# Fitting an antibody Fv to TonB

How can antibody loops grip a surface that is partly greasy, partly charged and partly bare backbone? This site on the energy transducer TonB, from Rhodocyclaceae, posed that problem. It combined a helix rich in glycine and alanine, a largely hydrophobic strand, and loops bearing arginine and glutamate, whose charges are costly to bury without a partner.

Target sequence: MSPDTLRAYTIALGASAGRLRRYPALARERGWEGRVEVVVALLPGMAQPRVSLKQSSGHELLDEQALRMVRGAVDNVPLPEGLRGRTITVRLPVEFSLAAE

Starting design: VH: QVQLQQPGAELVKPGASVKLSCKASGYTFTGYTMNWVKQRPGQGLEWIGNINARTRKTNYNEKFKRKATLTVDTSSSTAYMQLSSLTSDDSAVYYCVRIQQDGKGEAYWGQGTLVTVSA VL: DIVMTQAAPSVSVTPGESVSISCRSSKSLDFYFLGYNFYWFLQRPGQSPQLLIYRISDRASGVPDRFSGSGSGTAFTLRISRVEAEDVGVYYCLQSDSHILTFGAGTKLELK

This is the structural model for those sequences.
């Protein structure tokens, strides 16, 4: 497995997820901020990776939005052929900050 | 719609302080962070700092940390920036700005307040 | 600690032609997940700045498609095709992270 292939896939996932990022309206109104850690995991035999929550931001709405973003990215970014049949774990931090809004 | 209203000008003496206001309307004030930006005549834009209108958490550019103090009054939907120990280097236009990246990508700038420090 | 560099203080272009304006960051900006973002603003003479591009390549509401943004990592470009007189002004790049924002020094667009 090429380290460059995994890195390129991770960058593509991040870019796709970033374009899907939306600040949930209630979280914005409440001033909620935080960091969600999401895991993208591929096991042999899977057609595409599975997405799960690694670490909560402390706010369920932010966690749910982060999962939605990354799942959408997994749907949009084709799994590179060089990664098929492999075991892969990618950690993707998702930051929600009103400073950048 | 969204408006950020700033006074047009302030004339102040060296060594004094000034408190600049930015009155927001057309949106839920406590849902956003307010940024402040300095522009000296003929010069570029400098970010001063920001304040979360709900939590009142602030972030400052290190250059301005001992110059500017950011506050909000949520009952009047107004952001404030106090500039202390004024010198001629503080003569500039000061903007408040709200930047929003989700949805349609929008930024709302006040008209700016011209601060003139003159003896 | 991120520095944003616009190496050209000005560019000149003949009306109707195209121009590119460059901006470089001192650190890679390829980690959208950390709340980092990248913008282009235009400040026309006597006006407040106007948002043109956010998320590197997304046009803000009302911005014509002759403005396009591109880039990744540390190098970013604003391309303006079919330049018009109303495009004259100073163009600023801006990066944001979860707690600080940094402007480039600006690039003035002038007509020949």
């Amino acid at each position: 497995m090429s380290p460059d292939t995994l890195r390129a896939y991770t960058i593509a996932l991040g870019a796709s997820a970033g374009r899907l990022r939306r600040y949930p309206a209630l979280a914005r109104e409440r001033g909620w901020e935080g960091r969600v850690e999401v895991v993208v995991a591929l096991l042999p035999g899977m057609a595409q990776p599975r997405v799960s929550l690694k670490q909560s931001s402390g706010h369920e709405l932010l966690d749910e939005q982060a999962l939605r973003m990354v799942r959408g990215a997994v749907d949009n970014v084709p799994l590179p052929e060089g990664l098929r049949g492999r075991t892969i774990t990618v950690r993707l931090p998702v930051e929600f900050s009103l400073a950048a809004e | 719609q969204v408006q950020l209203q700033q006074p047009g000008a302030e004339l102040v003496k060296p060594g004094a302080s000034v408190k600049l206001s930015c009155k927001a309307s057309g949106y839920t004030f406590t849902g956003y962070t307010m940024n402040w930006v300095k522009q000296r005549p003929g010069q570029g834009l400098e970010w001063i700092g920001n304040i979360n209108a709900r939590t009142r958490k602030t972030n400052y550019n290190e250059k301005f940390k001992r110059k500017a103090t950011l506050t909000v009054d949520t009952s009047s939907s107004t952001a404030y920036m106090q500039l202390s120990s004024l010198t001629s280097d503080d003569s500039a236009v000061y903007y408040c700005v709200r930047i929003q990246q989700d949805g349609k990508g929008e930024a709302y700038w006040g008209q700016g307040t011209l601060v003139t420090v003159s003896a | 600690d991120i520095v944003m560099t616009q190496a050209a203080p000005s560019v000149s272009v003949t009306p109707g032609e195209s121009v590119s304006i460059s901006c470089r960051s001192s650190k890679s900006l390829d980690f959208y997940f950390l709340g980092y973002n990248f913008y282009w603003f235009l400040q026309r003479p006597g006006q407040s700045p106007q948002l043109l591009i956010y998320r590197i390549s997304d046009r803000a509401s009302g911005v014509p498609d002759r403005f396009s943004g591109s880039g990744s990592g540390t190098a970013f470009t604003l391309r303006i095709s079919r330049v018009e007189a109303e495009d004259v002004g100073v163009y600023y790049c801006l990066q944001s992270d979860s707690h600080i924002l940094t402007f480039g020094a600006g690039t003035k667009l002038e007509l020949k």

All structures here were modeled, so every effect on binding is a prediction rather than a measurement. Binder residues are marked VH or VL, and unmarked residues belong to TonB. Numbering is sequential along each chain and follows no antibody scheme.

## VL Tyr32→Leu and VL Ser96→Thr

In the starting design, VL Tyr32 had no lasting contact with TonB, and VL Ser96 only grazed Ala100. With leucine and threonine in their places, predicted affinity was essentially unchanged.

VL Thr96 hydrogen-bonded to the Ala100 backbone, but VL Ser98 lost its backbone bond to Ser97. Gain and loss may have canceled, and the starting design remained the running best.

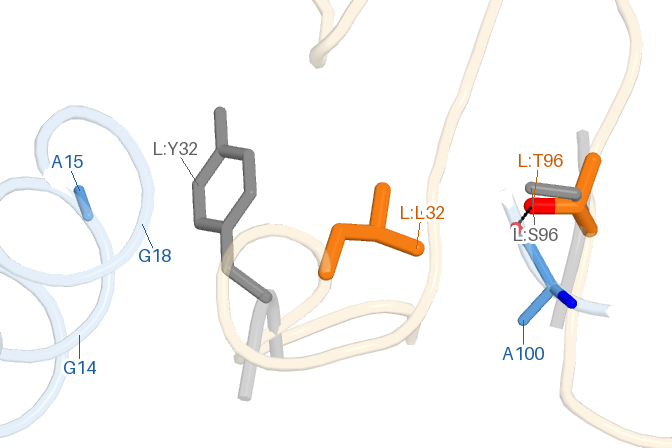
VL Tyr32→Leu and VL Ser96→Thr with Gly14, Ala15, Gly18 and Ala100; in the close-ups, old side chains are gray, new ones orange and target residues blue. Throughout, dashed lines are the polar contacts of just the one model drawn; the text counts only contacts that most of the models share.

## VL Phe33→Leu and VL Arg55→Ile

VL Phe33 lay against Gly14 of the helix and Leu92 of the strand, while VL Arg55 brushed Gly18 and Arg19. The candidate carrying leucine and isoleucine was less likely to bind, by the model, and was set aside.

It could not be placed reliably on TonB. Leucine may have been too small to span helix and strand, though the loss of the arginine could also have mattered.

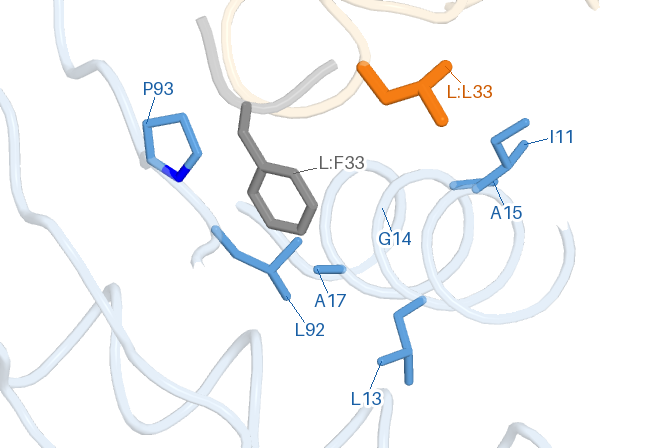
VL Phe33→Leu, overlaid on the earlier design's pose, with Gly14, Ala17, Leu92 and Pro93.

## VH Gly31→Phe and VL Asp97→His

VH Gly31 made only glancing contact with Arg28 and Leu98, as did VL Asp97 with Ala100. When they became phenylalanine and histidine, predicted affinity increased greatly, and this candidate became the running best.

VH Phe31 rested against Arg28 and Glu29, and its backbone hydrogen-bonded to Arg28. VL His97 merely skimmed Glu95. Elsewhere, VH Ile99 gained a backbone bond with Glu101, and VH Asp102 no longer sat near that residue's like charge. A broad ring can cover the aliphatic stems of charged side chains, which makes the phenylalanine a plausible contributor, but neither mutation was tested alone.

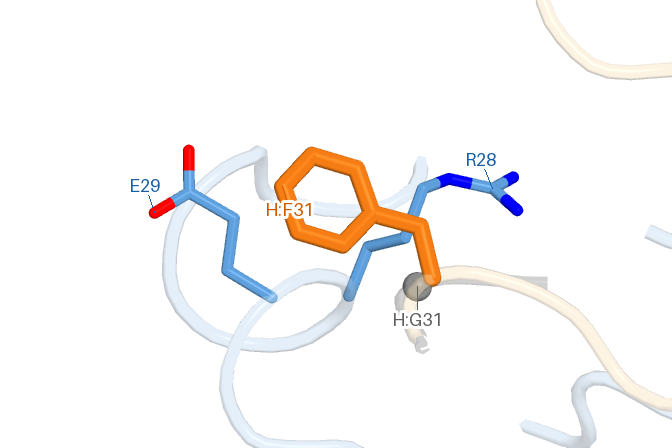
VH Gly31→Phe beside Arg28 and Glu29.

## VH Asp102→Gln and VL Leu34→Asn

This candidate introduced amides at VH Asp102, which touched Arg22 and Tyr23 and bonded to the Tyr23 backbone, and at VL Leu34, which had no consistent partner in the running best. The calculation disfavored the pair, and it was not adopted.

VH Gln102 kept those contacts and added a backbone bond with Glu101, while VL Asn34 just reached Arg21. However, VL Phe33 came away from Gly14, and VH Gln101 traded its packing against Glu101 for a backbone bond. The lost packing may have outweighed the new bonds.

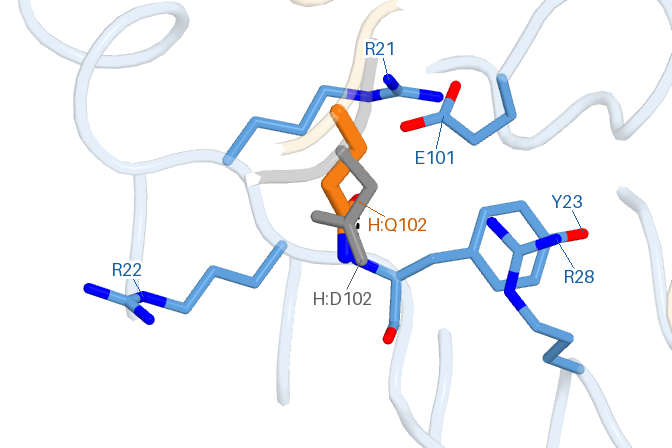
VH Asp102→Gln with Arg22, Tyr23, Arg28 and Glu101.

## VH Thr33→Gln and VL His99→Asn

VH Thr33 nestled against Leu98 and Ala99, and VL His99 contacted Glu33 and hydrogen-bonded to Ser97. Replacing them with glutamine and asparagine was expected to reduce affinity sharply, so the running best stood.

No dependable binding arrangement emerged. Glutamine may have been too long for the space that threonine filled, or asparagine a poor substitute for the histidine ring.

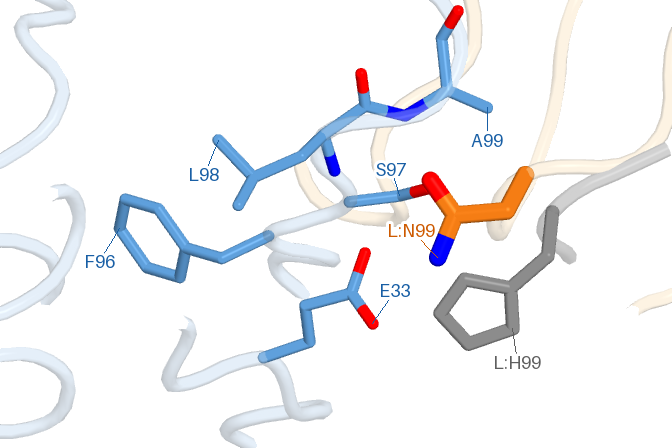
VL His99→Asn, overlaid on the earlier design's pose, with Glu33, Ser97 and Ala99.

## VH Arg54→Gln and VL Phe33→Leu

VH Arg54 bonded to the Glu29 backbone and touched TonB's Gly31. VL Phe33 sat among Gly14, Ala17, Met69, Leu92 and Val94. With glutamine and leucine substituted, predicted affinity fell far below that of the running best.

VL Leu33 held only Gly14. VH Gln54 lay along Arg30 and Gly31 without the bond to Glu29, and VH Phe31 lost its bond to Arg28. The shrunken hydrophobic contact again suggested that leucine was too small, although the missing hydrogen bonds could have shared the blame.

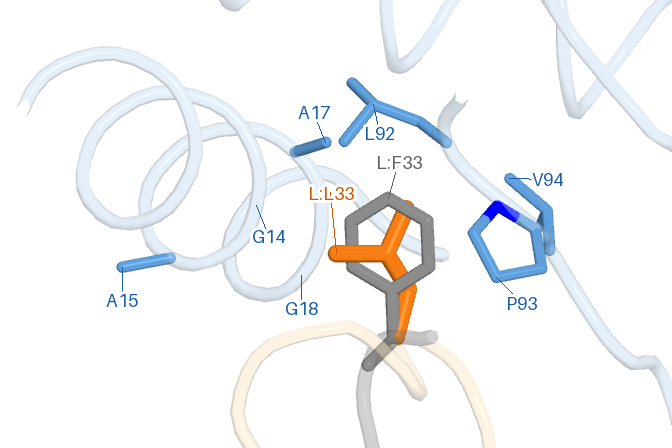
VL Phe33→Leu with Gly14, Ala17, Leu92 and Val94.

## VH Asp102→Gln, VH Glu106→Gln, VL Leu34→Asn and VL Ser98→Gln

The earlier amide pair returned with two further glutamines. VH Asp102 had engaged Arg22 and Tyr23, the VL Ser98 backbone had bonded to Glu95, and neither VH Glu106 nor VL Leu34 had a stable contact. The calculation favored this candidate, and all four mutations entered the running best.

This time VL Asn34 leaned on Glu95 and hydrogen-bonded to its backbone, a natural role for a short amide beside a strand. VH Gln101 and VH Gln102 made backbone bonds with Glu101, replacing that of VH Ile99. VL Phe31 gained Pro93, and VL Phe33 gained a backbone bond to Arg21 while leaving Met69 and Val94.

VL Gln98 only grazed Glu95, and VH Gln106 had no steady partner, yet adding them turned a disfavored pair into a favored set. One or both probably acted indirectly, perhaps through loop shape or overall charge.

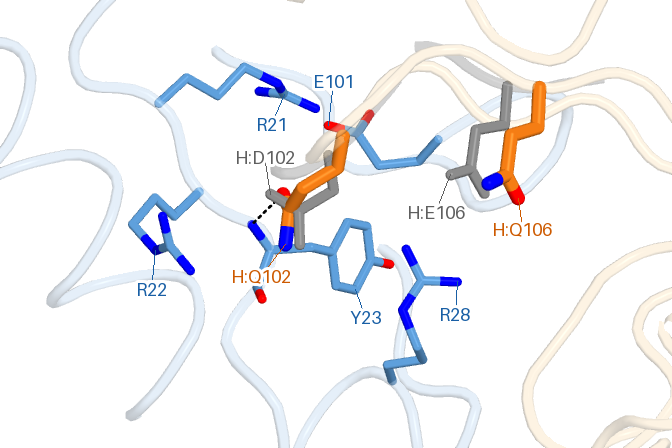
VH Asp102→Gln and VH Glu106→Gln with Arg22, Tyr23, Arg28 and Glu101.

## VH Tyr32→Met, VL Phe31→Pro, VL Phe33→Trp and VL His99→Asn

Four aromatic residues changed together. VH Tyr32 had rested on Arg28, VL Phe31 on Leu92 and Pro93, and VL Phe33 among Leu13, Gly14, Ala17, Val70 and Leu92. VL His99 had bonded to Glu95 and Ser97. By the model, the candidate was much less likely to bind than the running best.

VL Trp33 made broad contact, and VL Asn99 found new hydrogen bonds, but VH Met32 and VL Pro31 scarcely reached TonB. VL Asn34, VL Tyr36 and VL Tyr39 all lost their bonds to the target backbone. Rigid proline or bulky tryptophan may have distorted the first VL loop.

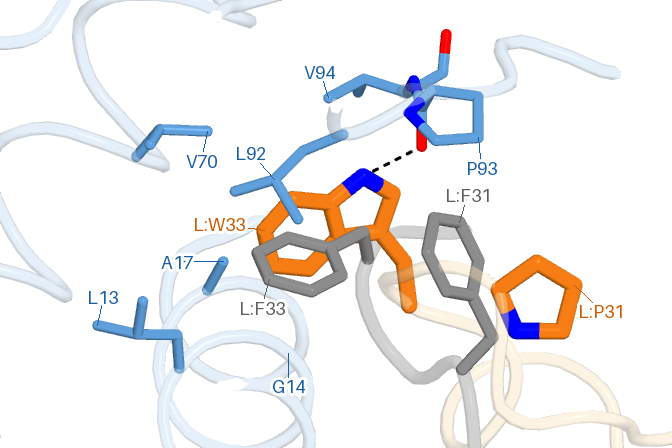
VL Phe33→Trp and VL Phe31→Pro with Leu13, Gly14, Val70, Leu92 and Pro93.

## VH Phe31→Thr, VL Phe31→Gly, VL Tyr36→Lys and VL Ser96→Thr

VH Phe31 covered Arg28 and Glu29, and VL Phe31 covered Leu92 and Pro93. VL Tyr36 lay over Gly18 and bonded to the Ala15 backbone, while VL Ser96 brushed Ala100. Mutating all four decreased predicted affinity steeply, and none was kept.

The model gave no trustworthy placement. Because VL Ser96→Thr had appeared in a neutral candidate, removal of the rings seemed the likelier cause.

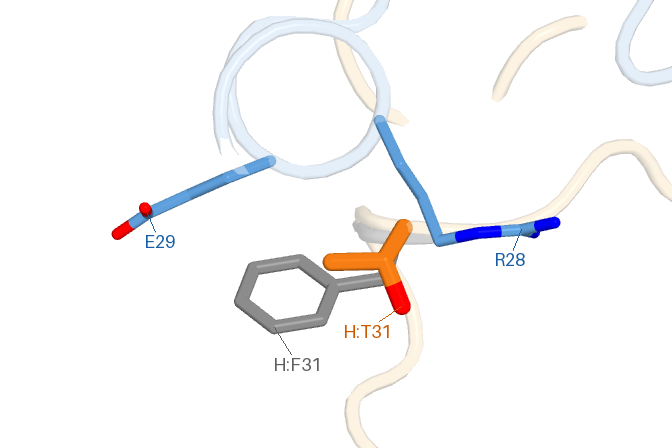
VH Phe31→Thr beside Arg28 and Glu29.

## VH Thr33→Lys and VL Tyr36→Glu

Charged residues replaced VH Thr33, which abutted Leu98 and Ala99, and VL Tyr36, which met Ala15 and Gly18. The calculation strongly disfavored this combination, leaving the running best unchanged.

The modeled complex was too uncertain to reveal new contacts. Both charges would have faced uncharged residues, so the cost of shedding water may have gone unpaid.

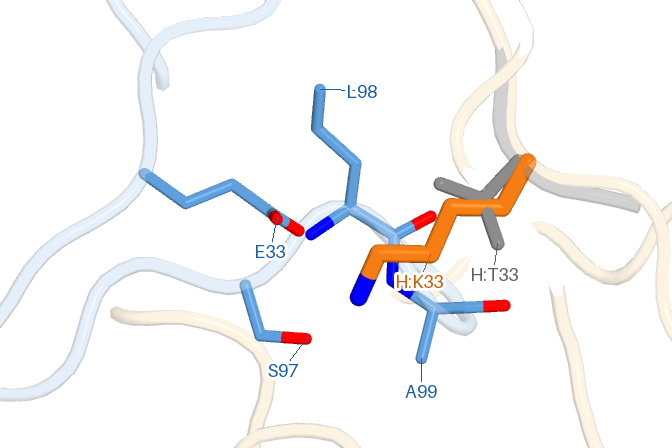
VH Thr33→Lys, overlaid on the earlier design's pose, with Glu33, Ser97, Leu98 and Ala99.

## VH Phe31→Ile and VL Tyr36→Trp

Isoleucine took the place of VH Phe31 beside Arg28 and Glu29, and tryptophan that of VL Tyr36 beside Ala15 and Gly18. A large decrease in predicted affinity followed, and the candidate was dropped.

VH Ile31 preserved the phenylalanine's contacts. VL Trp36 touched Ala15 but lost both the backbone bond and Gly18, while VL Asp30 gained a salt bridge with Arg7. The contacts pointed to the missing tyrosine as the likely cost, though isoleucine may also have covered its partners less well.

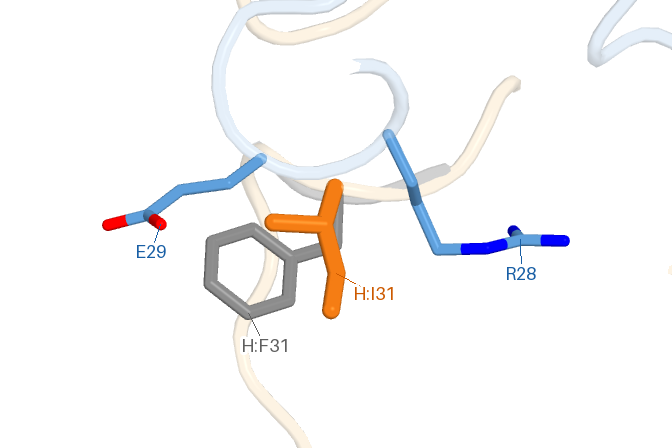
VH Phe31→Ile beside Arg28 and Glu29.

## VL Tyr32→Gly and VL Tyr36→Leu

In the running best, both tyrosines lay on the helix, VL Tyr32 at Gly14 and Ala15 and VL Tyr36 at Ala15 and Gly18. Exchanging them for glycine and leucine was expected to reduce affinity greatly, and neither mutation was retained.

VL Gly32 hovered near Pro93, Val94 and Glu95. VL Leu36 met Gly18 and Arg19, but its side chain could not hydrogen-bond. VL Phe31 also came off Leu92 and Pro93, suggesting that one or both tyrosines helped seat the whole loop.

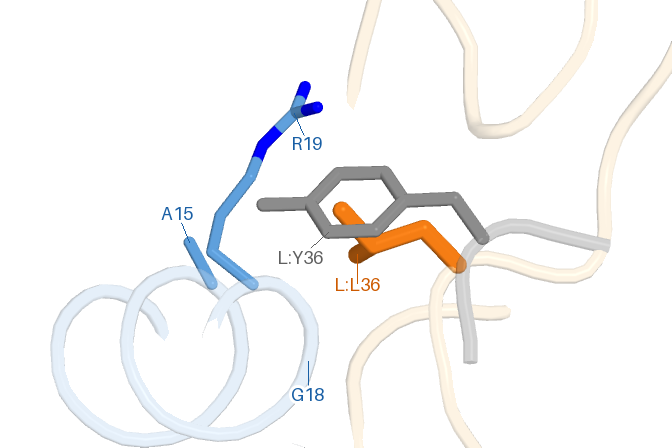
VL Tyr36→Leu with Ala15, Gly18 and Arg19.

## VH Thr55→Ser and VL Asn34→Arg

VH Thr55 touched TonB's Gly31, and VL Asn34 held the Glu95 backbone. With serine and arginine there, the model judged binding far less likely than for the running best.

VH Ser55 made no persistent contact, and VL Arg34 left the strand to skim Ile11, Gly14 and Ala15. Although some neighbors gained contacts, VL Phe31 lost Leu92 and Pro93, and VL Tyr32 lost Gly14. The long arginine probably could not reproduce the short amide's anchoring, and the missing threonine methyl may have added to the cost.

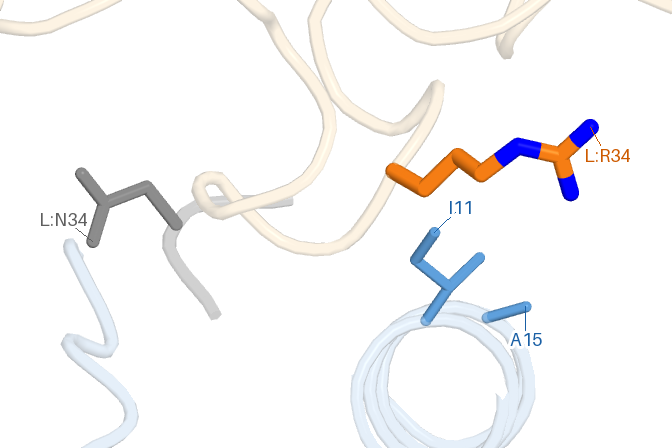
VL Asn34→Arg with Ile11 and Ala15, the earlier binder overlaid on the new pose.

## VH Phe31→Gly and VH Arg54→Lys

This candidate restored glycine at VH Phe31, which had covered Arg28 and Glu29, and put lysine at VH Arg54, which had bonded to the Glu29 backbone and lain along Arg30 and Gly31. Predicted affinity decreased sharply, so the running best stood.

VH Gly31 kept the backbone bond to Arg28 but lost the packing. VH Lys54 did the reverse, keeping its packing but losing its bond. Contacts in the first VL loop shifted too. As with glutamine earlier, the missing bond suggested a need for arginine's guanidinium group, but its effect could not be separated from that of the ring.

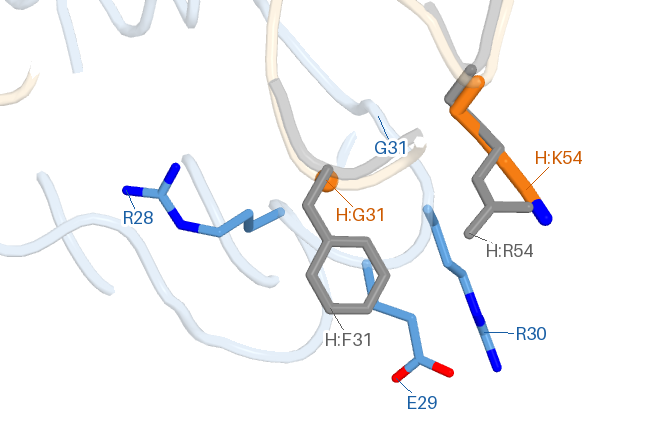
VH Arg54→Lys and VH Phe31→Gly with TonB's Arg28, Glu29, Arg30 and Gly31.

## VH Tyr32→Gly and VH Asn35→Lys

VH Tyr32 pressed against Arg28, and VH Asn35 hydrogen-bonded to the Ala99 backbone. The change to glycine and lysine was heavily disfavored by the calculation and was not carried forward.

The candidate's position on TonB remained unresolved. Glycine would have removed a ring from Arg28, and lysine may have crowded a site suited to a short, neutral side chain.

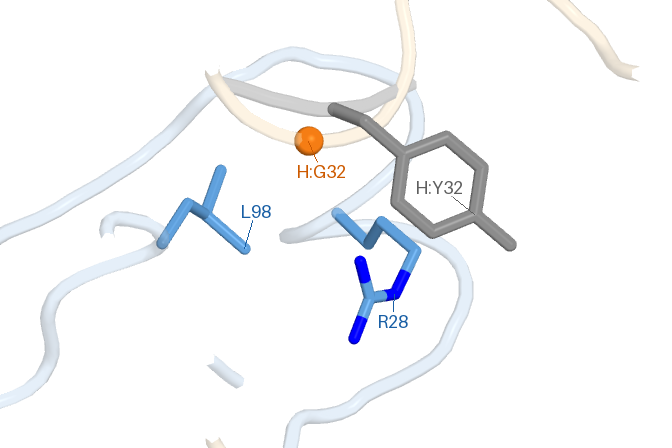
VH Tyr32→Gly, overlaid on the earlier design's pose, with Arg28 and Leu98.

## The final design

The best design overall combined VH Gly31→Phe, VH Asp102→Gln and VH Glu106→Gln with VL Leu34→Asn, VL Asp97→His and VL Ser98→Gln. Its predicted affinity was far above that of the starting design, and its interface was modeled with confidence.

Final design: VH: QVQLQQPGAELVKPGASVKLSCKASGYTFTFYTMNWVKQRPGQGLEWIGNINARTRKTNYNEKFKRKATLTVDTSSSTAYMQLSSLTSDDSAVYYCVRIQQQGKGQAYWGQGTLVTVSA VL: DIVMTQAAPSVSVTPGESVSISCRSSKSLDFYFNGYNFYWFLQRPGQSPQLLIYRISDRASGVPDRFSGSGSGTAFTLRISRVEAEDVGVYYCLQSHQHILTFGAGTKLELK

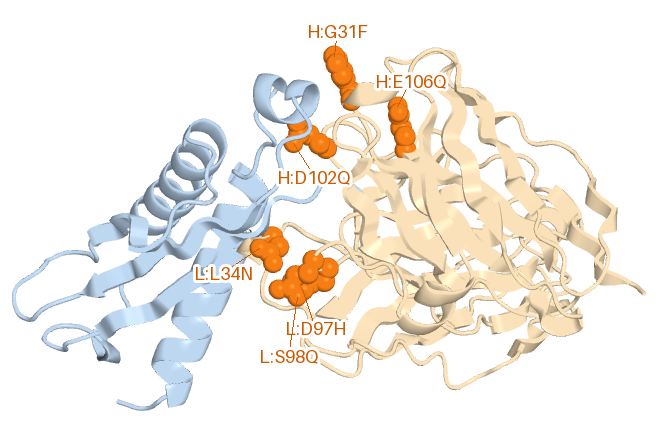
The final complex, with TonB pale blue, the binder pale orange and side chains that differ from the start as orange spheres.

## What this target wanted from a binder

Mutations always came in groups, so preferences at single positions remain inferences. The predictions favored aromatic rings over the helix and strand: VL Phe31 on Leu92 and Pro93, VL Tyr32 and VL Tyr36 on the small helical residues, and VL Phe33 bridging the two surfaces. Around Arg28, they favored VH Phe31 and VH Tyr32.

They also favored polar side chains sized to reach exposed backbone: VH Asn35 to Ala99, VH Arg54 to Glu29, VH Gln102 to Tyr23 and VL Asn34 to Glu95. The last two were favored only in company with VH Gln106 and VL Gln98. Compact VH Thr33 beside Leu98 and Ala99, and VL His99 beside Glu95 and Ser97, supported the modeled interface.

The predictions argued against shrinking the interface rings, placing long or charged side chains at VH 33, VH 35 or VL 34, and making seemingly conservative swaps that gave up a hydrogen bond to TonB's backbone.